Client: The target is a glycosyltransferase family 29 protein from Roseobacteraceae.

Target sequence: MTWLSQIIFSCRKALQGDQYLAHLSLSEDALHALLEGKTVAIVGNARSLETQNYGAEIDAHDIVIRLNNAPIIAADSHGRRTDWMAVAKHISKQTLQTRNPDLLLWMPAHRKRLDWRMVNYSKFYLNSPERNDELKAKLGASSSVGCKTIDLIRRTNAAKVTLYGFDFFASLSLSGNRTADQVPHNFSAEKEMVENLIARDTRFSLRT

Starting minibinder sequence: RRYTEEEQRQIDREYLIDDLGLIGHREEVERILRAADEAAAGDAGLSPAEREARRAARIDDIAEQLVELLLNR

Computed backbone of the complex, before any changes:
Amino acid sequence: MTWLSQIIFSCRKALQGDQYLAHLSLSEDALHALLEGKTVAIVGNARSLETQNYGAEIDAHDIVIRLNNAPIIAADSHGRRTDWMAVAKHISKQTLQTRNPDLLLWMPAHRKRLDWRMVNYSKFYLNSPERNDELKAKLGASSSVGCKTIDLIRRTNAAKVTLYGFDFFASLSLSGNRTADQVPHNFSAEKEMVENLIARDTRFSLRT
Amino acid sequence: RRYTEEEQRQIDREYLIDDLGLIGHREEVERILRAADEAAAGDAGLSPAEREARRAARIDDIAEQLVELLLNR
């Protein structure tokens, strides 16, 4: 990537906003087509995953989605694959190269630190700000990247969706070393939403 | 929370400054962007195709000015 390309990207982002960014994104229909009939693992950042042997199970899915820069501690616990990255913050060049995702999903409504390297690394998806508003209204607070990703996949025709590494504030985030009290999310409401989803939609399960 | 058009424009300008590491040059960046906004006001009578061409040219001009600013660090 050249620094001129980054400057042009940053100018277009600032002056044209989402009109520009939407042209760089897959459409919602294209995203849904990629997920049609697929098995999906969504892997969060709960520390408890480190002590569990789900790695092979995670890697057996058609699509493995990882959140932000959550550590992949070991193949036995976390698997080896990253097919998609769903992110709410800047991801370094090293992390992109190490994970080598086929699709990067930008989940939040803000565009802070979204740069050309991230958008141009592979395929890119820009999540709808309107969906984020709806989710915020349901939860009474800004939703986590995990919750946003679950809500996106729920709306598709994925065949099976398995959640790994979700404990909804029972442990510190490995990537940020923050306690639940230090984040702006309502994890109790998110837990309830996910529990209700699993109860109503047989495609979804949570491995603990 | 949704932002007004002006609030969103200000947010986008802050992102630009942060993205390029130009906090120490904020006034210069804001002057460049303000001049482009003022020039865009003159587009009102143009066809959609002409307006888009002028918009694209202004973005290129802004990028060139920011390149000059970055090279002088």
């Amino acid at each position: 990537m050249t620094w001129l390309s980054q400057i042009i990207f940053s100018c277009r982002k600032a002056l044209q906003g989402d009109q520009y960014l939407a042209h760089l994104s897959l459409s919602e229909d294209a995203l849904h087509a990629l997920l049609e009939g697929k098995t999906v693992a969504i892997v969060g950042n709960a520390r408890s995953l480190e002590t569990q042997n789900y790695g092979a199970e995670i890697d057996a899915h058609d699509i493995v989605i990882r959140l932000n820069n959550a550590p992949i501690i070991a193949a036995d616990s976390h698997g080896r694959r990253t097919d998609w990255m769903a992110v709410a913050k800047h991801i370094s060049k090293q992390t992109l190269q190490t994970r080598n995702p086929d699709l990067l999903l930008w989940m939040p409504a803000h565009r802070k630190r979204l740069d050309w390297r991230m958008v141009n690394y592979s395929k890119f998806y820009l999540n709808s700000p309107e969906r984020n508003d709806e989710l915020k209204a349901k939860l009474g607070a800004s939703s986590s990247v995990g919750c946003k990703t679950i809500d996106l996949i729920r709306r598709t025709n994925a065949a099976k969706v398995t959640l790994y590494g979700f404990d909804f504030f029972a442990s510190l985030s490995l990537s940020g070393n923050r306690t639940a009290d230090q984040v702006p999310h309502n994890f109790s409401a998110e837990k309830e939403m996910v529990e209700n989803l699993i109860a109503r939609d047989t495609r979804f399960s949570l491995r603990t | 929370r949704r932002y007004t058009e002006e609030e969103q424009r200000q947010i986008d300008r802050e992102y630009l400054i942060d993205d390029l590491g130009l906090i120490g040059h904020r006034e210069e960046v804001e002057r460049i962007l303000r001049a482009a906004d003022e020039a865009a006001a003159g587009d009102a009578g143009l066809s959609p195709a002409e307006r888009e061409a002028r918009r694209a040219a202004r973005i290129d001009d802004i990028a060139e000015q920011l390149v000059e600013l970055l090279l002088n660090r």

Consultant: Every structure and every effect on binding here is a computed judgement from a model of the interface, not a measurement.

Client: What is your verdict on D19→L + L20→I: a help, a hindrance, or neither? In the binder's first helix, D19 forms a salt bridge with target K13, and L20 rests against target I7 and S10.

Consultant: A predicted hindrance, so the starting design stays. No reliable bound arrangement emerges. Leucine cannot pair with lysine's charge, and isoleucine branches closer to the backbone than leucine, so either mutation could be responsible.

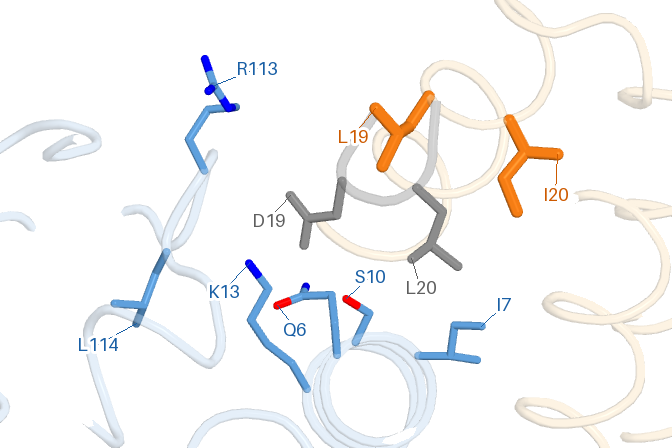
D19→L + L20→I overlaid on the earlier pose, with old side chains gray, new ones orange, and target residues, including I7, S10 and K13, blue. Only one of the repeated predictions is pictured each time, with dashes for its possible hydrogen bonds; the text counts only contacts that most of the models share.

Client: Comment on whether L16→P favours or disfavours binding. Binder L16, in the first helix, lies against target S10 and A14.

Consultant: It is predicted to disfavour binding, and the binder's placement becomes uncertain. Proline lacks the backbone hydrogen that helices need, so it probably distorts the helix besides removing leucine's contacts.

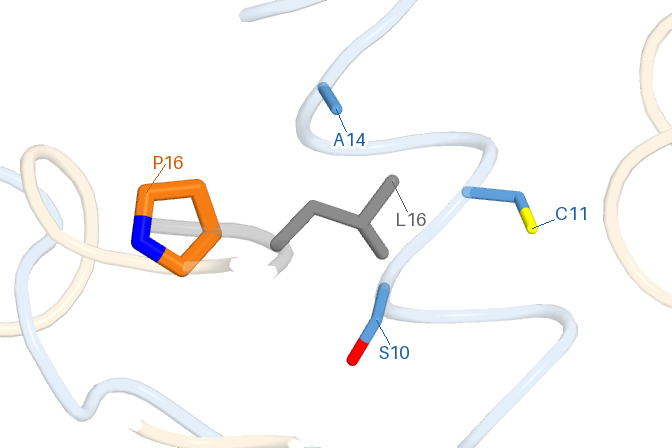
L16→P overlaid on the earlier pose, beside target S10, C11 and A14.

Client: Assess whether I62→F damages binding. I62, in the binder's third helix, only grazes target C11 and L15.

Consultant: It does; predicted binding suffers. There is no dependable pose from which to read new contacts. The rigid ring may be too bulky for this space.

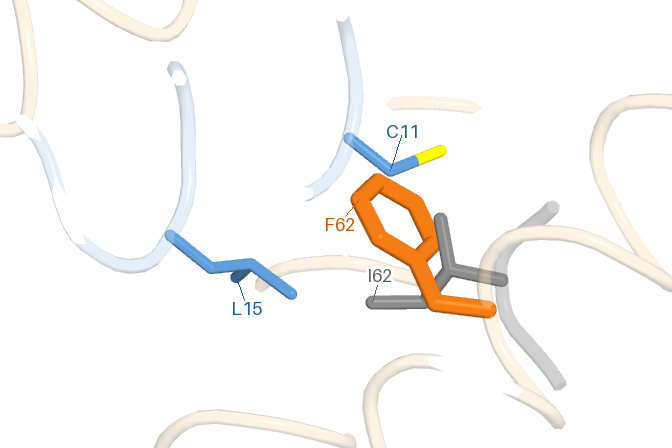
I62→F beside target C11 and L15.

Client: Would you expect L16→H to destabilise the complex? It replaces the leucine next to target S10 and A14.

Consultant: Yes, the complex is predicted to be destabilised, with no clear docking position. A polar ring is probably a poor substitute for leucine's hydrophobic surface.

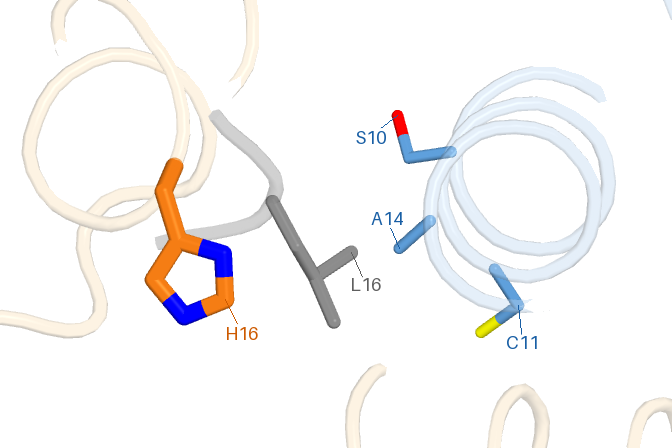
L16→H overlaid on the earlier pose, near target S10, C11 and A14.

Client: Is L16→A + A39→D a help, a hindrance, or neither? Binder L16 meets target S10 and A14, while A39, in the binder's second helix, has no consistent target contact.

Consultant: A hindrance in the predictions, leaving the pose unresolved. Alanine may be too small to replace leucine, though the added charge at position 39 could also contribute.

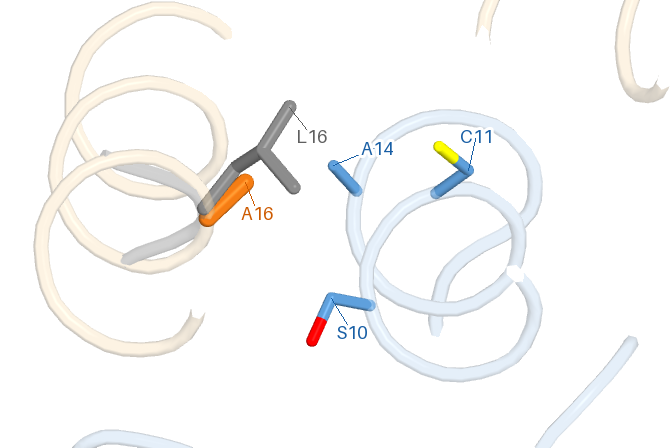
L16→A overlaid on the earlier pose, with target S10, C11 and A14.

Client: Does Y3→P favour or disfavour binding? Y3 sits in a loop near the binder's N-terminus and makes no lasting contact with the target.

Consultant: It favours predicted binding, and this variant becomes the best design so far. P3 has no regular target partner either, but binder Y15 gains contact with target K13. Proline may restrain the loop, although the contacts give no direct explanation.

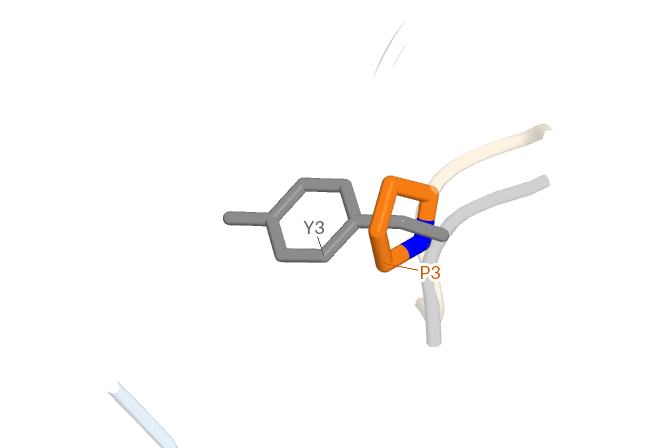
Y3→P, with no target residue close enough to draw.

Client: With P3 carried forward, assess whether Y15→Q + E52→Q damages binding. Y15, in the binder's first helix, touches target K13, R111 and K112 and hydrogen-bonds to the R111 backbone. Binder E52, in the third helix, brushes target Q16.

Consultant: It does; modelled binding suffers, and no trustworthy pose remains. Losing an aromatic face against long lysine and arginine side chains is a plausible cause, but the two mutations are not separated.

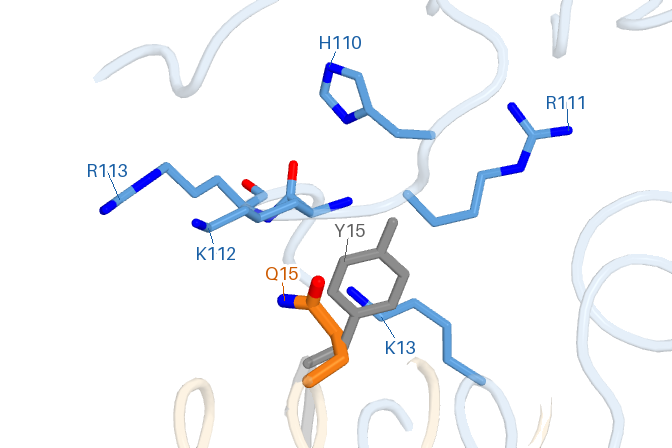
Y15→Q among target K13, R111, K112 and R113.

Client: Would you expect D12→Y to destabilise the complex? D12, in the binder's first helix, sits against target A14.

Consultant: No, the complex is predicted to be greatly stabilised, making this the best design so far. Y12 reaches target K13, G17, D18, R111 and K112, with a hydrogen bond to D18. Binder R2 gains target P129 and D133, and binder I11 gains target K112. Meanwhile, binder Y15 stops packing against target K13 and R111, and binder L16 leaves target A14.

Tyrosine probably works by bridging two stretches of the target, offering a ring to the long basic side chains and a hydrogen bond to an aspartate that the old negative charge might repel.

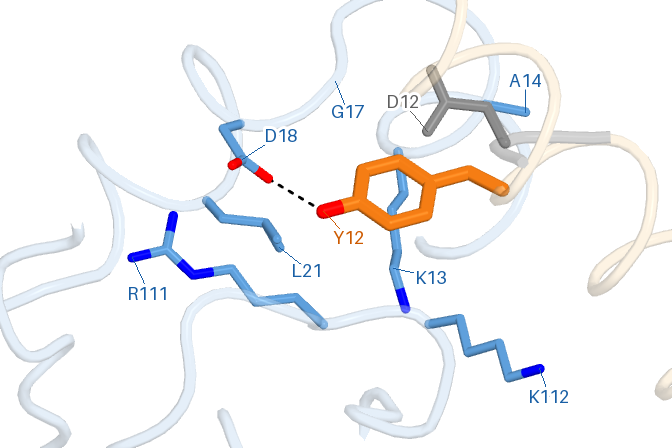
D12→Y among target K13, A14, G17, D18, R111 and K112.

Client: Keeping Y12 too, give me your verdict on E6→A. E6 is in the binder's first helix, without a persistent target contact.

Consultant: A large predicted hindrance. A6 also stays off the target. Binder R2 loses its packing against target P129 and D133, and binder I11 loses target K112. Binder Y12 picks up target A14, and binder Y15 regains target K13 and a hydrogen bond to the R111 backbone. The effect seems indirect: glutamate may help position the binder's N-terminal segment.

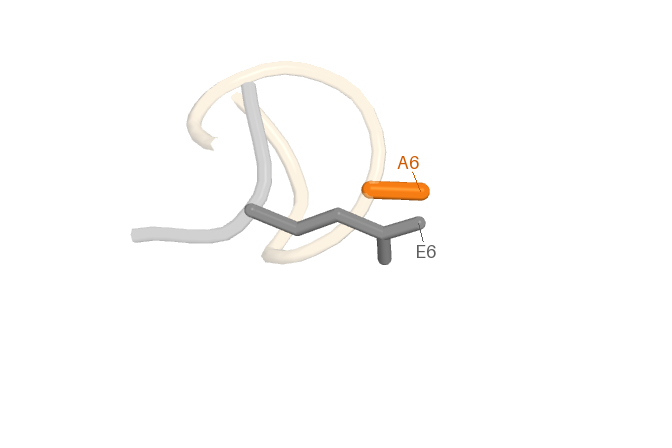
E6→A, with no target residue near enough to show.

Client: Comment on whether I23→Q + L70→I favours or disfavours binding. Binder I23 is a loop residue with no regular target partner, and L70, in the third helix, just reaches target I7.

Consultant: The pair favours computed binding, and both mutations join the best design so far. I70 nestles against target W3 and I7, while Q23 remains unengaged. Isoleucine may fit that hydrophobic patch better, and glutamine may suit the loop, but neither can take sole credit.

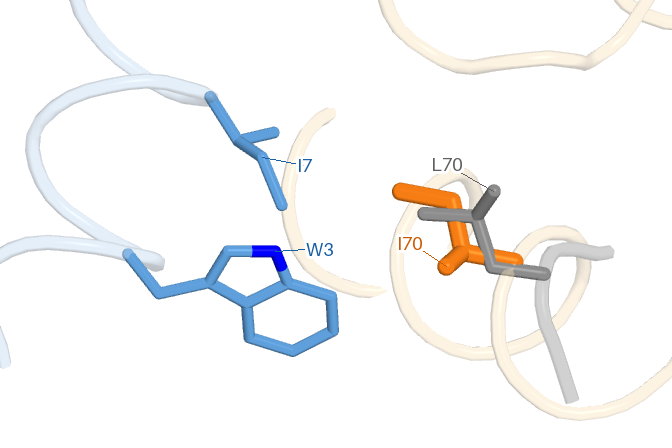
L70→I beside target W3 and I7.

Client: Assess whether L33→Y + A40→V damages binding. Both are in the binder's second helix, where L33 touches target L15 and A40 has no sustained target contact.

Consultant: It does; predicted binding suffers badly. Y33 contacts target A14 and L15 and hydrogen-bonds to the target C11 backbone. However, binder R13 loses its packing and backbone hydrogen bond with target A14, and binder A36 loses target L15. Binder R1 also approaches the like-charged target K136. These costs may outweigh the new contacts.

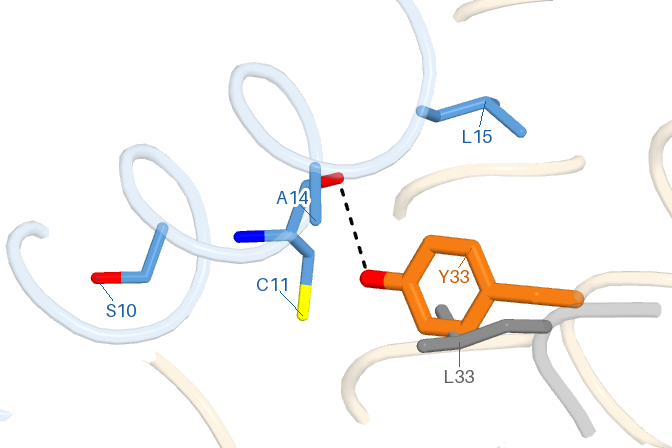
L33→Y from the paired variant, near target S10, C11, A14 and L15.

Client: Would you expect L33→Y alone to destabilise the complex? Again it replaces the leucine against target L15.

Consultant: Yes, destabilisation is predicted, though less than with the pair. Y33 makes the same contacts, and binder R13 and A36 suffer the same losses. The larger ring probably displaces useful neighbouring interactions, with A40→V apparently adding to the harm in the pair. A new hydrogen bond need not be a net gain.

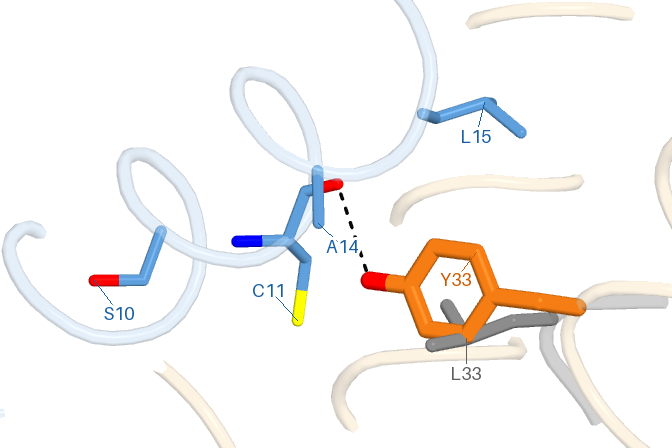
L33→Y alone, near target S10, C11, A14 and L15.

Client: Is L16→T a help, a hindrance, or neither? In the best design so far, binder L16 lies against target S10 and C11.

Consultant: A major hindrance to predicted binding. T16 keeps target S10 and hydrogen-bonds to its backbone, but loses C11. Binder R13 also lets go of target A14, although binder L20 gains target Q6 and S10. Threonine is shorter, more polar and less suited to helices, so it probably fills this space poorly.

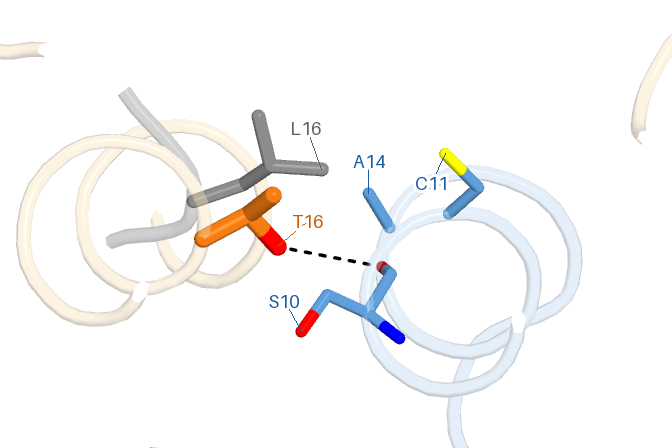
L16→T beside target S10, C11 and A14.

Client: Does Y12→Q + Y15→Q favour or disfavour binding? Binder Y12 spans target K13, G17, D18, R111 and K112, while binder Y15 leans on target K112 and R113.

Consultant: It strongly disfavours modelled binding, and the binder shifts. Q12 meets target A14 and L15, and Q15 only skims A14. Binder D19 regains its salt bridge with target K13, but binder R2 loses target P129 and D133, and binder I11 loses target K112. Glutamine seemingly cannot replace the broad aromatic surfaces, though each position's share is unknown.

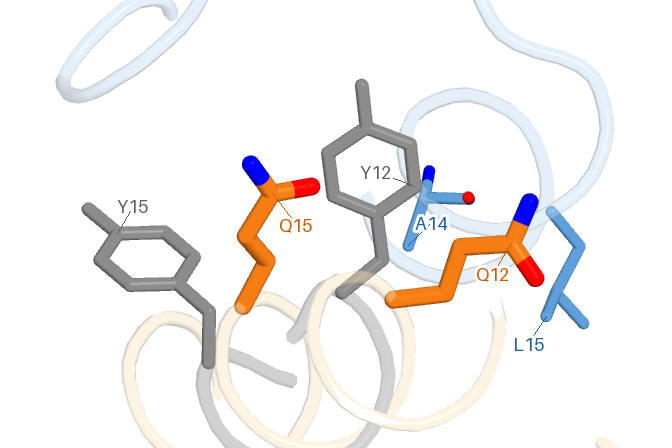
Y12→Q + Y15→Q near target A14 and L15, with the old binder overlaid on the new pose.

Client: Assess whether A63→W damages binding. A63, in the binder's third helix, makes glancing contact with target L4, I7, I8 and C11.

Consultant: It does; predicted binding suffers severely, and no convincing pose is found. Although the surroundings are hydrophobic, tryptophan probably needs more room than they offer. Light contact does not necessarily mean an empty pocket.

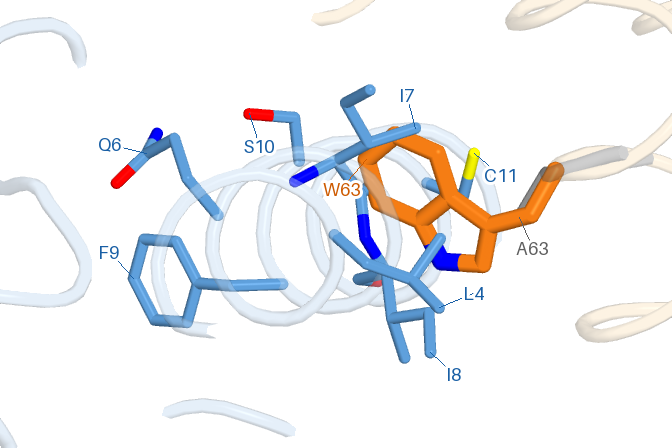
A63→W overlaid on the earlier pose, near target L4, I7, I8 and C11.

Client: Would you expect R55→G to destabilise the complex? R55, in the binder's third helix, rests on target Q16.

Consultant: Yes, the complex is predicted to be greatly destabilised. The binder adopts a different pose, in which G55 has no stable target contact. Glycine removes the side chain and tends to loosen helices, and either effect could matter.

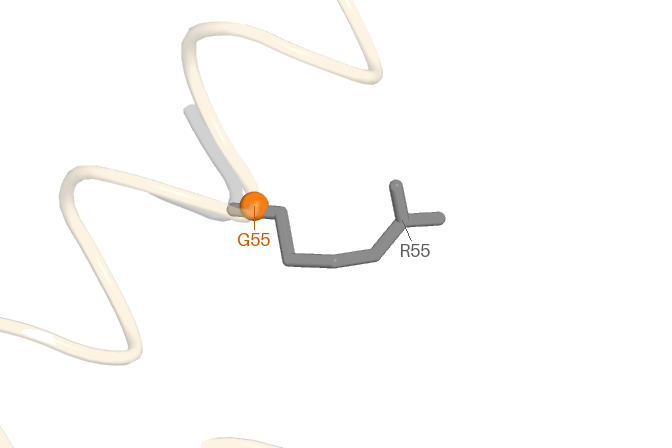
R55→G with the old binder overlaid on the new pose and no target residue close enough to draw.

Client: Which design comes out best overall?

Consultant: The one carrying Y3→P + D12→Y + I23→Q + L70→I. Its predicted binding is far better than the starting design's, and its interface is modelled with confidence.

Final sequence: RRPTEEEQRQIYREYLIDDLGLQGHREEVERILRAADEAAAGDAGLSPAEREARRAARIDDIAEQLVELILNR

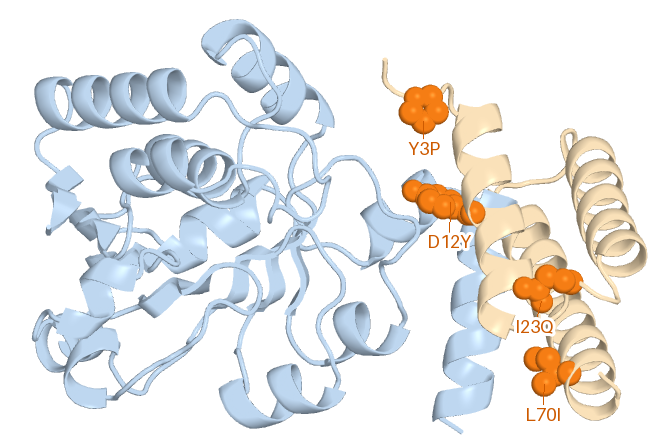
The whole final complex, with the target pale blue, the binder pale orange, and side chains that differ from the start as orange spheres.

Client: What does this target want from a binder?

Consultant: The predictions favour tyrosine at binder position 12, the clearest single gain, linking the target's K13 to D18 stretch with its R111 and K112 loop. Aromatic Y15 appears to support it, though that evidence comes from paired mutations. Position 16 favours leucine over every replacement tried.

They also favour medium-sized hydrophobic side chains, with binder L33 on target L15 and binder L20, L66, V67 and I70 around target W3 and I7, although that cluster is not tested residue by residue. Binder R55 is worth keeping against target Q16. The final model also has salt bridges from binder R2 to target E130 and D133, and from binder E52 to target R12. Binder P3 and E6 are favoured despite lacking steady contacts.

The predictions argue against bulky rings at binder positions 33, 62 and 63, polar side chains or proline at 16, and glycine at 55.